The target was a transcriptional repressor from a Phycisphaerae bacterium, possibly a single domain of it.

Target sequence: MVTDAQNPADRDDQAAADQGSFGDSRSPLVSRLRSRLRMEGLRCTPQRLAIYETLCGSSHPTAEELHASVSSRMSMSLATVYNTLDLFSSKGIILRIPSNSGSFRYCGGQRSHMHFQYQGSDRMVDVPLDLGEKIMDSISESVLSEIEERLGVRIDGMDVQFMGTSSSGQEVVDS

Starting minibinder sequence: GEEEEEKIMVRRLRISYSESLNQVRKLLRKGEYKSAYGTILDAYNDLPEEKKKYFVLLIPLFLKEFAEEEKKRKKKKN

All structures and outcomes described here were computed, and none was measured in the laboratory.

## Variant 1: Y17F

Y17F on the binder increased predicted affinity relative to the starting design. In the first helix, Y17 had rested against target R111, whereas F17 lay against both Q110 and R111. Removing the hydroxyl may have let the ring settle more closely along this loop. Binder I15 also gained contact with target M136, and binder S16 formed a backbone-to-backbone hydrogen bond with target S112. This variant became the template for further substitutions.

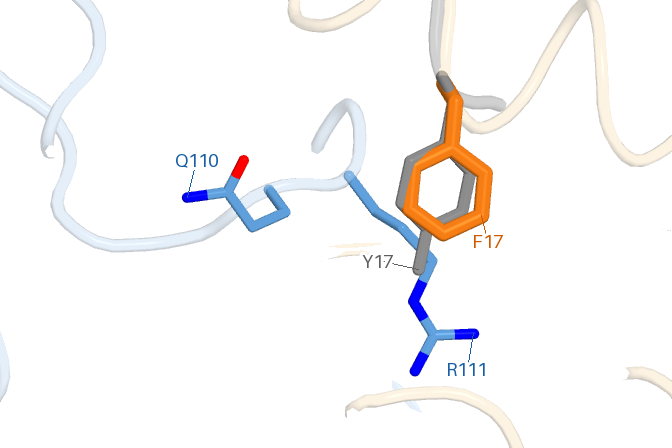
Y17F beside target Q110 and R111, with the old side chain in gray, the new one in orange and target residues in blue. In every panel, a dashed line is a polar contact in that particular model; the text counts only contacts that most of the models share.

## Variant 2: S18Y+Q23N

The S18Y+Q23N form was predicted to grip the target less tightly than the template. In the first helix, Y18 pressed against target D156 and G157, which serine had only grazed. The shorter N23 lost glutamine's hydrogen bonds to the backbone of target S89 and I94. The contacts newly made by binder I15 and S16 also disappeared, suggesting a shift of the helix. Neither substitution was kept.

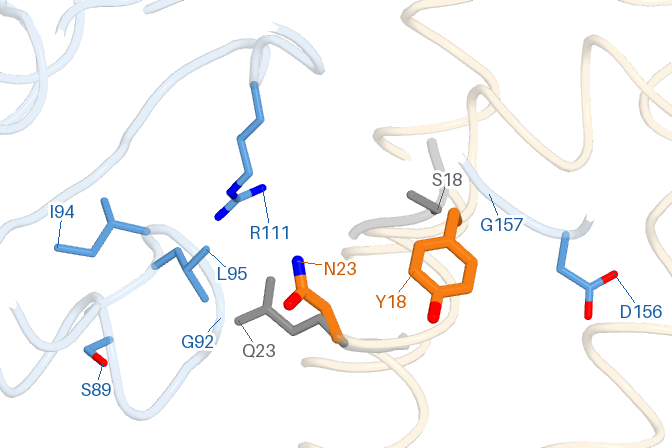
S18Y+Q23N, with target S89, G92, I94, L95, R111, D156 and G157.

## Variant 3: E5L+D46E

E5L+D46E outperformed the template in the prediction. Binder position 5 made no consistent target contact as either residue. In the second helix, D46 had formed a salt bridge with target R32; the longer E46 instead lay against G109 and Q110 and hydrogen-bonded to the Q110 backbone. Binder E19 and S20 gained contacts with the same loop. Closer engagement there may have helped, although neither substitution was tested alone. Both were carried forward.

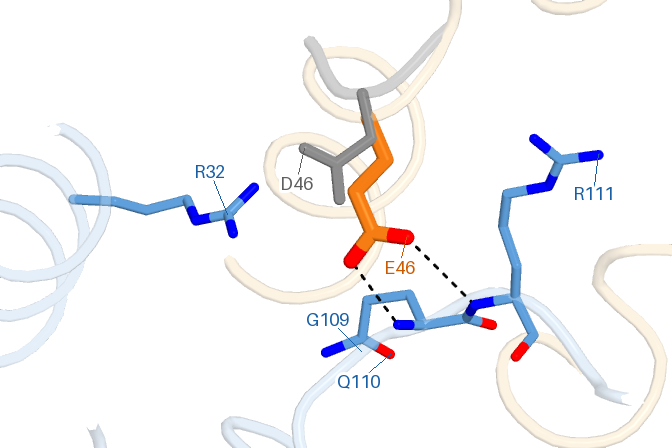
D46E, with target R32, G109, Q110 and R111.

## Variant 4: K34M+E46R

In silico, K34M+E46R was expected to lower affinity. In the second helix, M34 preserved lysine's contact with target M39. R46, however, only brushed target Q110 and lost glutamate's backbone hydrogen bond, while binder S16 lost its bonds to target S112. A positive charge may have been poorly suited to a site near target R32 and R111, though K34M could also have contributed. The template was unchanged.

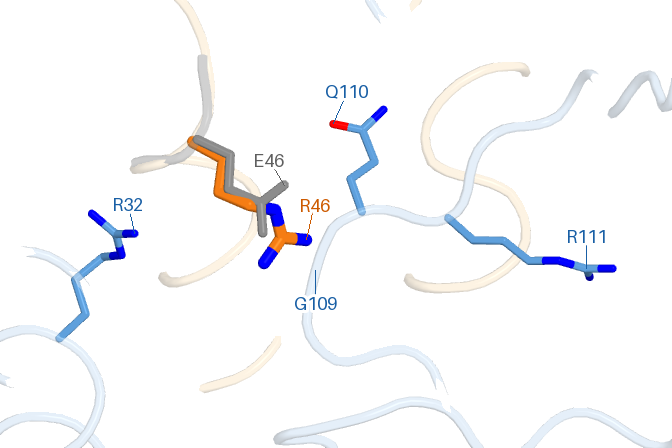
E46R, with target R32, G109, Q110 and R111.

## Variant 5: E19R+S20A

E19R+S20A produced modelled binding about equivalent to the template's. Binder E19 had contacted target S112, whereas R19 lay against I97 and formed a salt bridge with D159. Next to it in the first helix, A20 still touched target Q110 but lacked serine's hydrogen bond. The changes may have offset one another, or each may have mattered little. Neither was adopted.

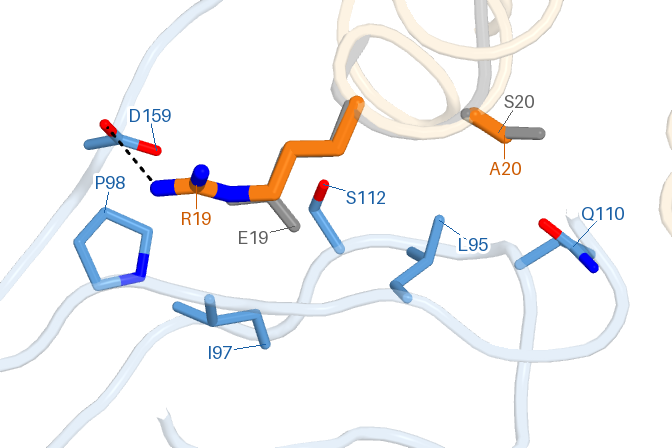
E19R+S20A, with target L95, I97, P98, Q110, S112 and D159.

## Variant 6: E19F+E46Y

With E19F+E46Y on the binder, predicted affinity decreased. F19 moved from target S112 to H113 and D159, and Y46 exchanged the contacts with target G109 and Q110 for one with R111. Binder S16 and S20 also lost contacts with this loop. Both rings thus found surfaces to lie on, but apparently at the expense of the existing hydrogen bonds. The template was retained.

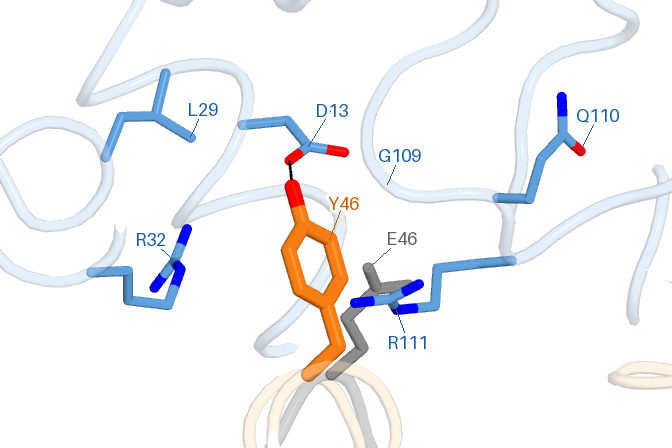
E46Y, with target D13, L29, R32, G109, Q110 and R111.

## Variant 7: K34D+A43R

The K34D+A43R form was predicted to hold the target far less tightly. In the second helix, K34 had leaned on target M39, while D34 only skimmed M39 and E40. R43 contacted target Q110, as alanine had. Repulsion from target E40, or crowding of the loop by the much larger arginine, could have been responsible, but the local contacts did not explain so large a loss. Both substitutions were discarded.

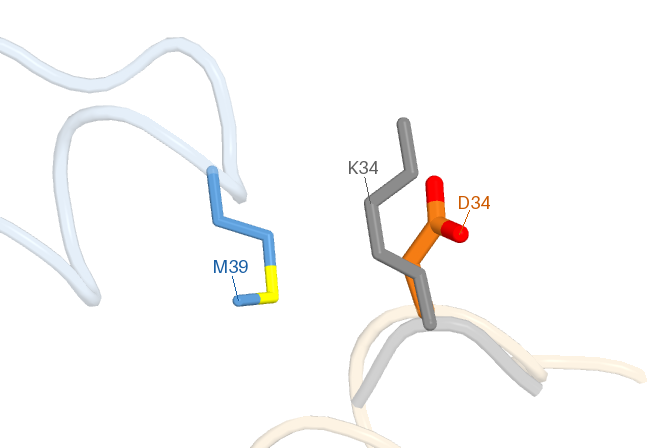
K34D beside target M39.

## Variant 8: Q23N+E46D

Q23N+E46D roughly matched the template in the prediction. N23 gave up the hydrogen bond to the backbone of target S89. D46 restored the salt bridge with target R32 while keeping a hydrogen bond to the Q110 backbone. Either acidic residue therefore seemed acceptable at binder position 46, which cautioned against crediting D46E alone for variant 3. The apparent tolerance of N23 also pointed tentatively to S18Y as the liability in variant 2. The template remained as it was.

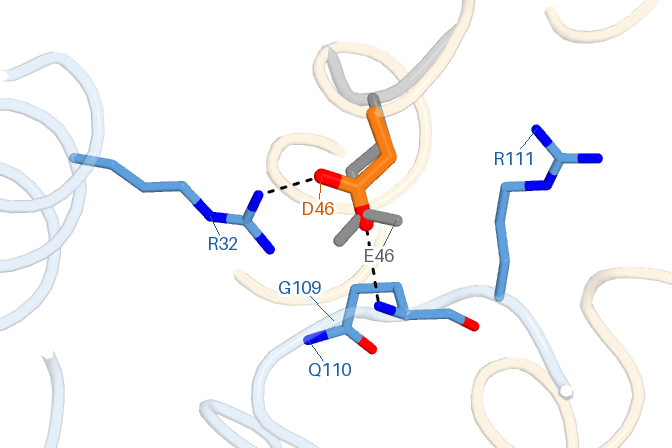
E46D, with target R32, G109, Q110 and R111.

## Variant 9: I15L+Q23V

In silico, I15L+Q23V was expected to raise affinity. In the first helix, L15 kept isoleucine's contacts with target M136, G157 and M158 but left I155. V23 lost the hydrogen bond to target S89 and lay only lightly against G92 and L95. Elsewhere, binder R12 gained contact with target M136, and binder E69 formed a salt bridge with target R154. Leucine's different branching and greater helical propensity may have improved the fit, but its effect could not be separated from valine's. Both entered the template.

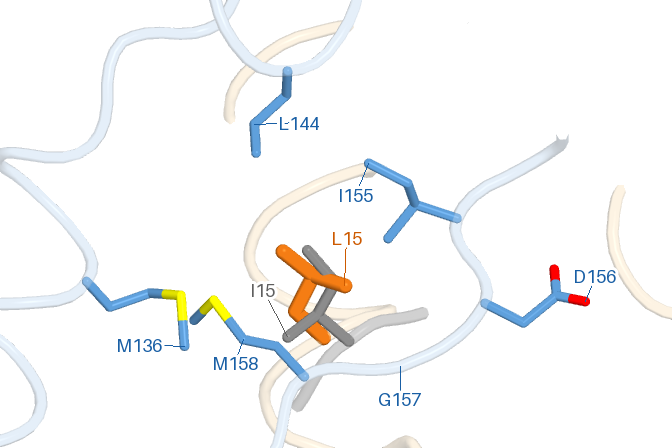
I15L, with target M136, L144, I155, D156, G157 and M158.

## Variant 10: R11K

R11K produced much looser modelled binding than the template. From the first helix, R11 had formed salt bridges with target E141 and E148, hydrogen-bonded to S145 and rested against L144. K11 retained E141 and L144 but lost S145 and E148, and binder S16 lost its bonds to target S112. Since charge was conserved, the loss probably reflected arginine's longer reach and its ability to bond with several partners at once. Arginine was kept.

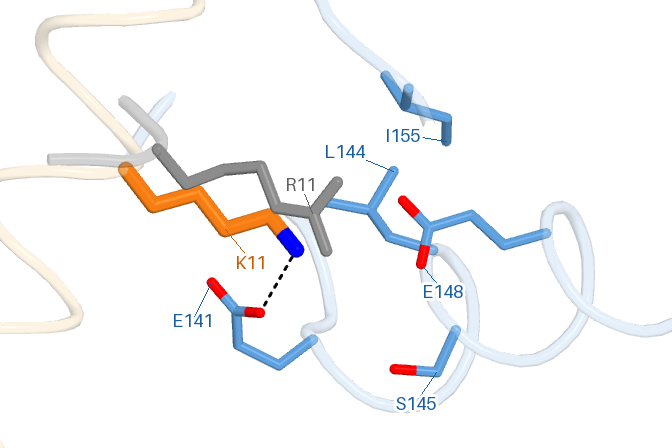
R11K, with target E141, L144, S145, E148 and I155.

## Variant 11: E69D

E69D on the binder left predicted affinity about the same. In the third helix, D69 preserved the salt bridge with target R154 and no longer lay close to the like charge of target D156. Side-chain length appeared to matter little here, perhaps because the flexible arginine could meet either acid. The template kept E69.

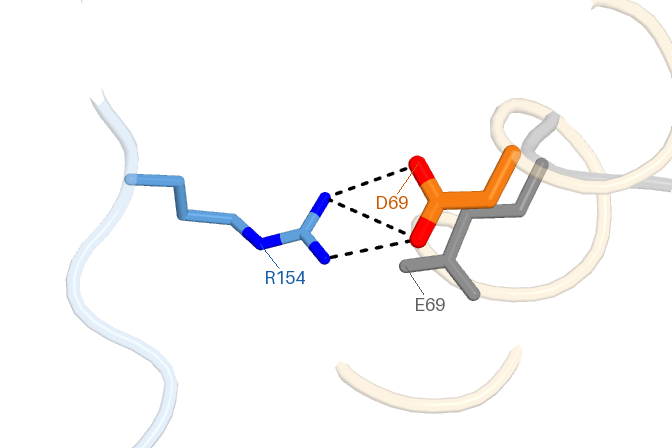
E69D beside target R154.

## Variant 12: S35Y+D42E

The S35Y+D42E form was predicted to grip the target much more weakly, and its position on the target could not be modelled reliably. In the template's second helix, S35 had hydrogen-bonded to target R36 and E40 and rested against K91, while D42 formed a salt bridge with R36 and touched Q110. Tyrosine may have been too large for serine's site, or glutamate may have misplaced the charge, but without a dependable structure both explanations were conjectural. Neither substitution was retained.

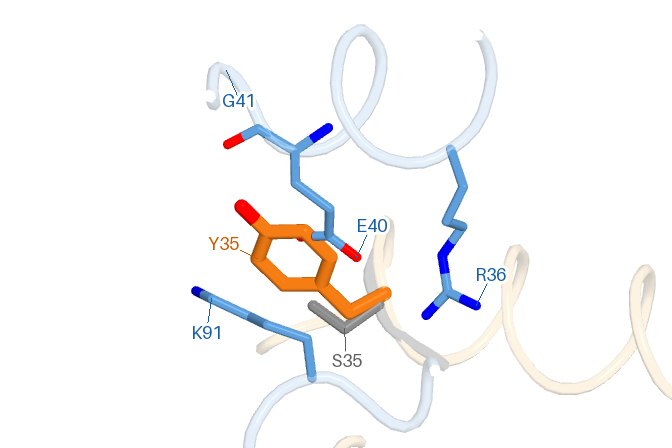
S35Y laid onto the template's pose, with target R36, E40, G41 and K91.

## Variant 13: R12K

R12K fell far below the template in the prediction. In the first helix, R12 had lain across target M136 and D137, engaging D137 through both a salt bridge and a backbone hydrogen bond. K12 made only hydrogen bonds to the backbone of target D137 and I139. Binder L15 also lost target M136, and binder S16 lost target S112. Arginine's broad, planar end group probably helped seat the helix in a way that lysine's amine could not. R12 stayed in the template.

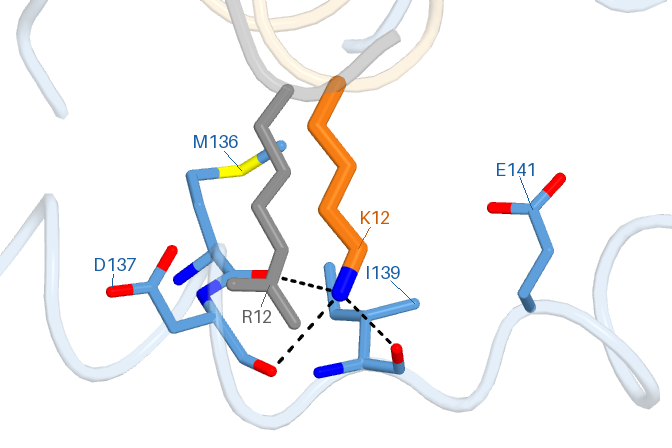
R12K, with target M136, D137, I139 and E141.

## Variant 14: E19R+E32A

In silico, E19R+E32A was not expected to alter affinity appreciably. R19 again left target S112 for I97 and a salt bridge with D159. Binder E32, in a loop, had been only marginally in contact with target S90 and K91, and A32 made no persistent contact. As in variant 5, the added salt bridge came with no net gain, and the template was unchanged.

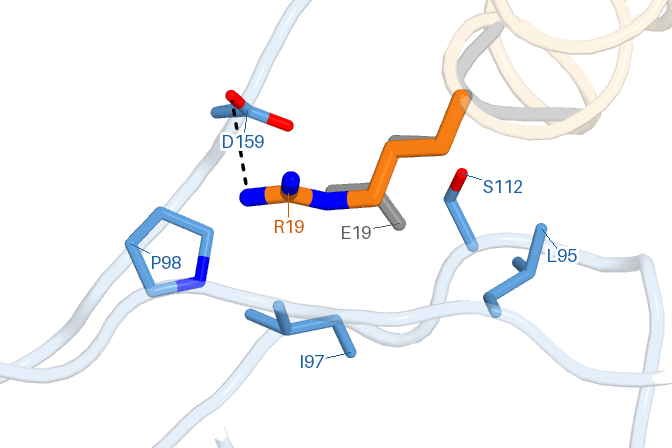
E19R, with target L95, I97, P98, S112 and D159.

## Variant 15: I8F+E46F

I8F+E46F produced far looser modelled binding. In the first helix, I8 had rested against target E141, whereas F8 only grazed D137 and E141. F46 touched target R111 and L129 but lost the hydrogen bonds to the Q110 and R111 backbone. Binder R12 also shifted from target D137 toward E141. The neighbouring ring at position 8 may have displaced this arginine, although the two substitutions could not be assessed separately. Neither was adopted.

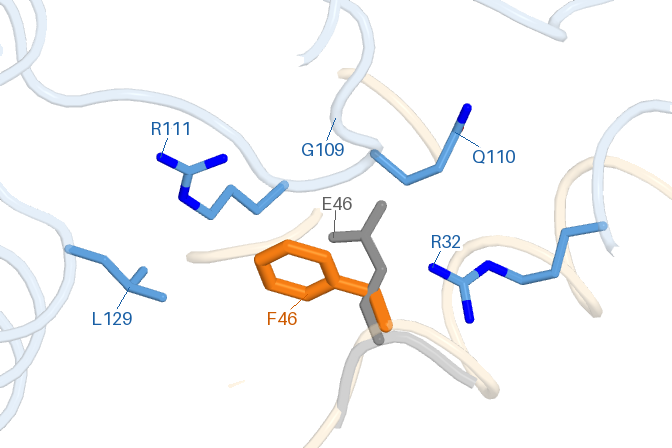
E46F, with target R32, G109, Q110, R111 and L129.

## Requirements of the target

The best design was variant 9, which carried E5L+I15L+Y17F+Q23V+D46E. It had a confidently modelled interface and was predicted to bind far better than the starting design.

Final sequence: GEEELEKIMVRRLRLSFSESLNVVRKLLRKGEYKSAYGTILDAYNELPEEKKKYFVLLIPLFLKEFAEEEKKRKKKKN

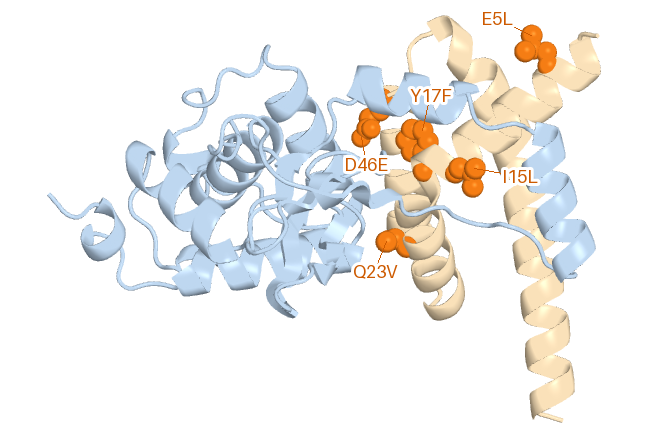
The final complex, with the target in pale blue, the binder in pale orange and side chains that differ from the start as orange spheres.

The predictions most clearly favored arginine at binder positions 11 and 12, facing target D137, E141, S145 and E148; lysine was a poor replacement at either. They also favored phenylalanine over tyrosine at position 17, against target Q110 and R111, and an aliphatic residue at position 15 fitted the patch around target M136 and M158. The backbone-to-backbone bond between binder S16 and target S112 appeared worth preserving, since several weaker variants lost it.

On the second helix, the predictions favored an acid at position 46, bonded to the target Q110 backbone. Arginine, tyrosine and phenylalanine there each accompanied a decline, though always alongside another substitution. Binder S35 and D42, which engaged target R36, E40 and K91, seemed best left intact. Positions 19, 23, 32 and 69 tolerated some change, with either acid at 69 pairing with target R154. On the evidence of paired substitutions only, the predictions also argued against aromatic rings at positions 8, 18, 19 and 35, and against combining aspartate at 34 with arginine at 43.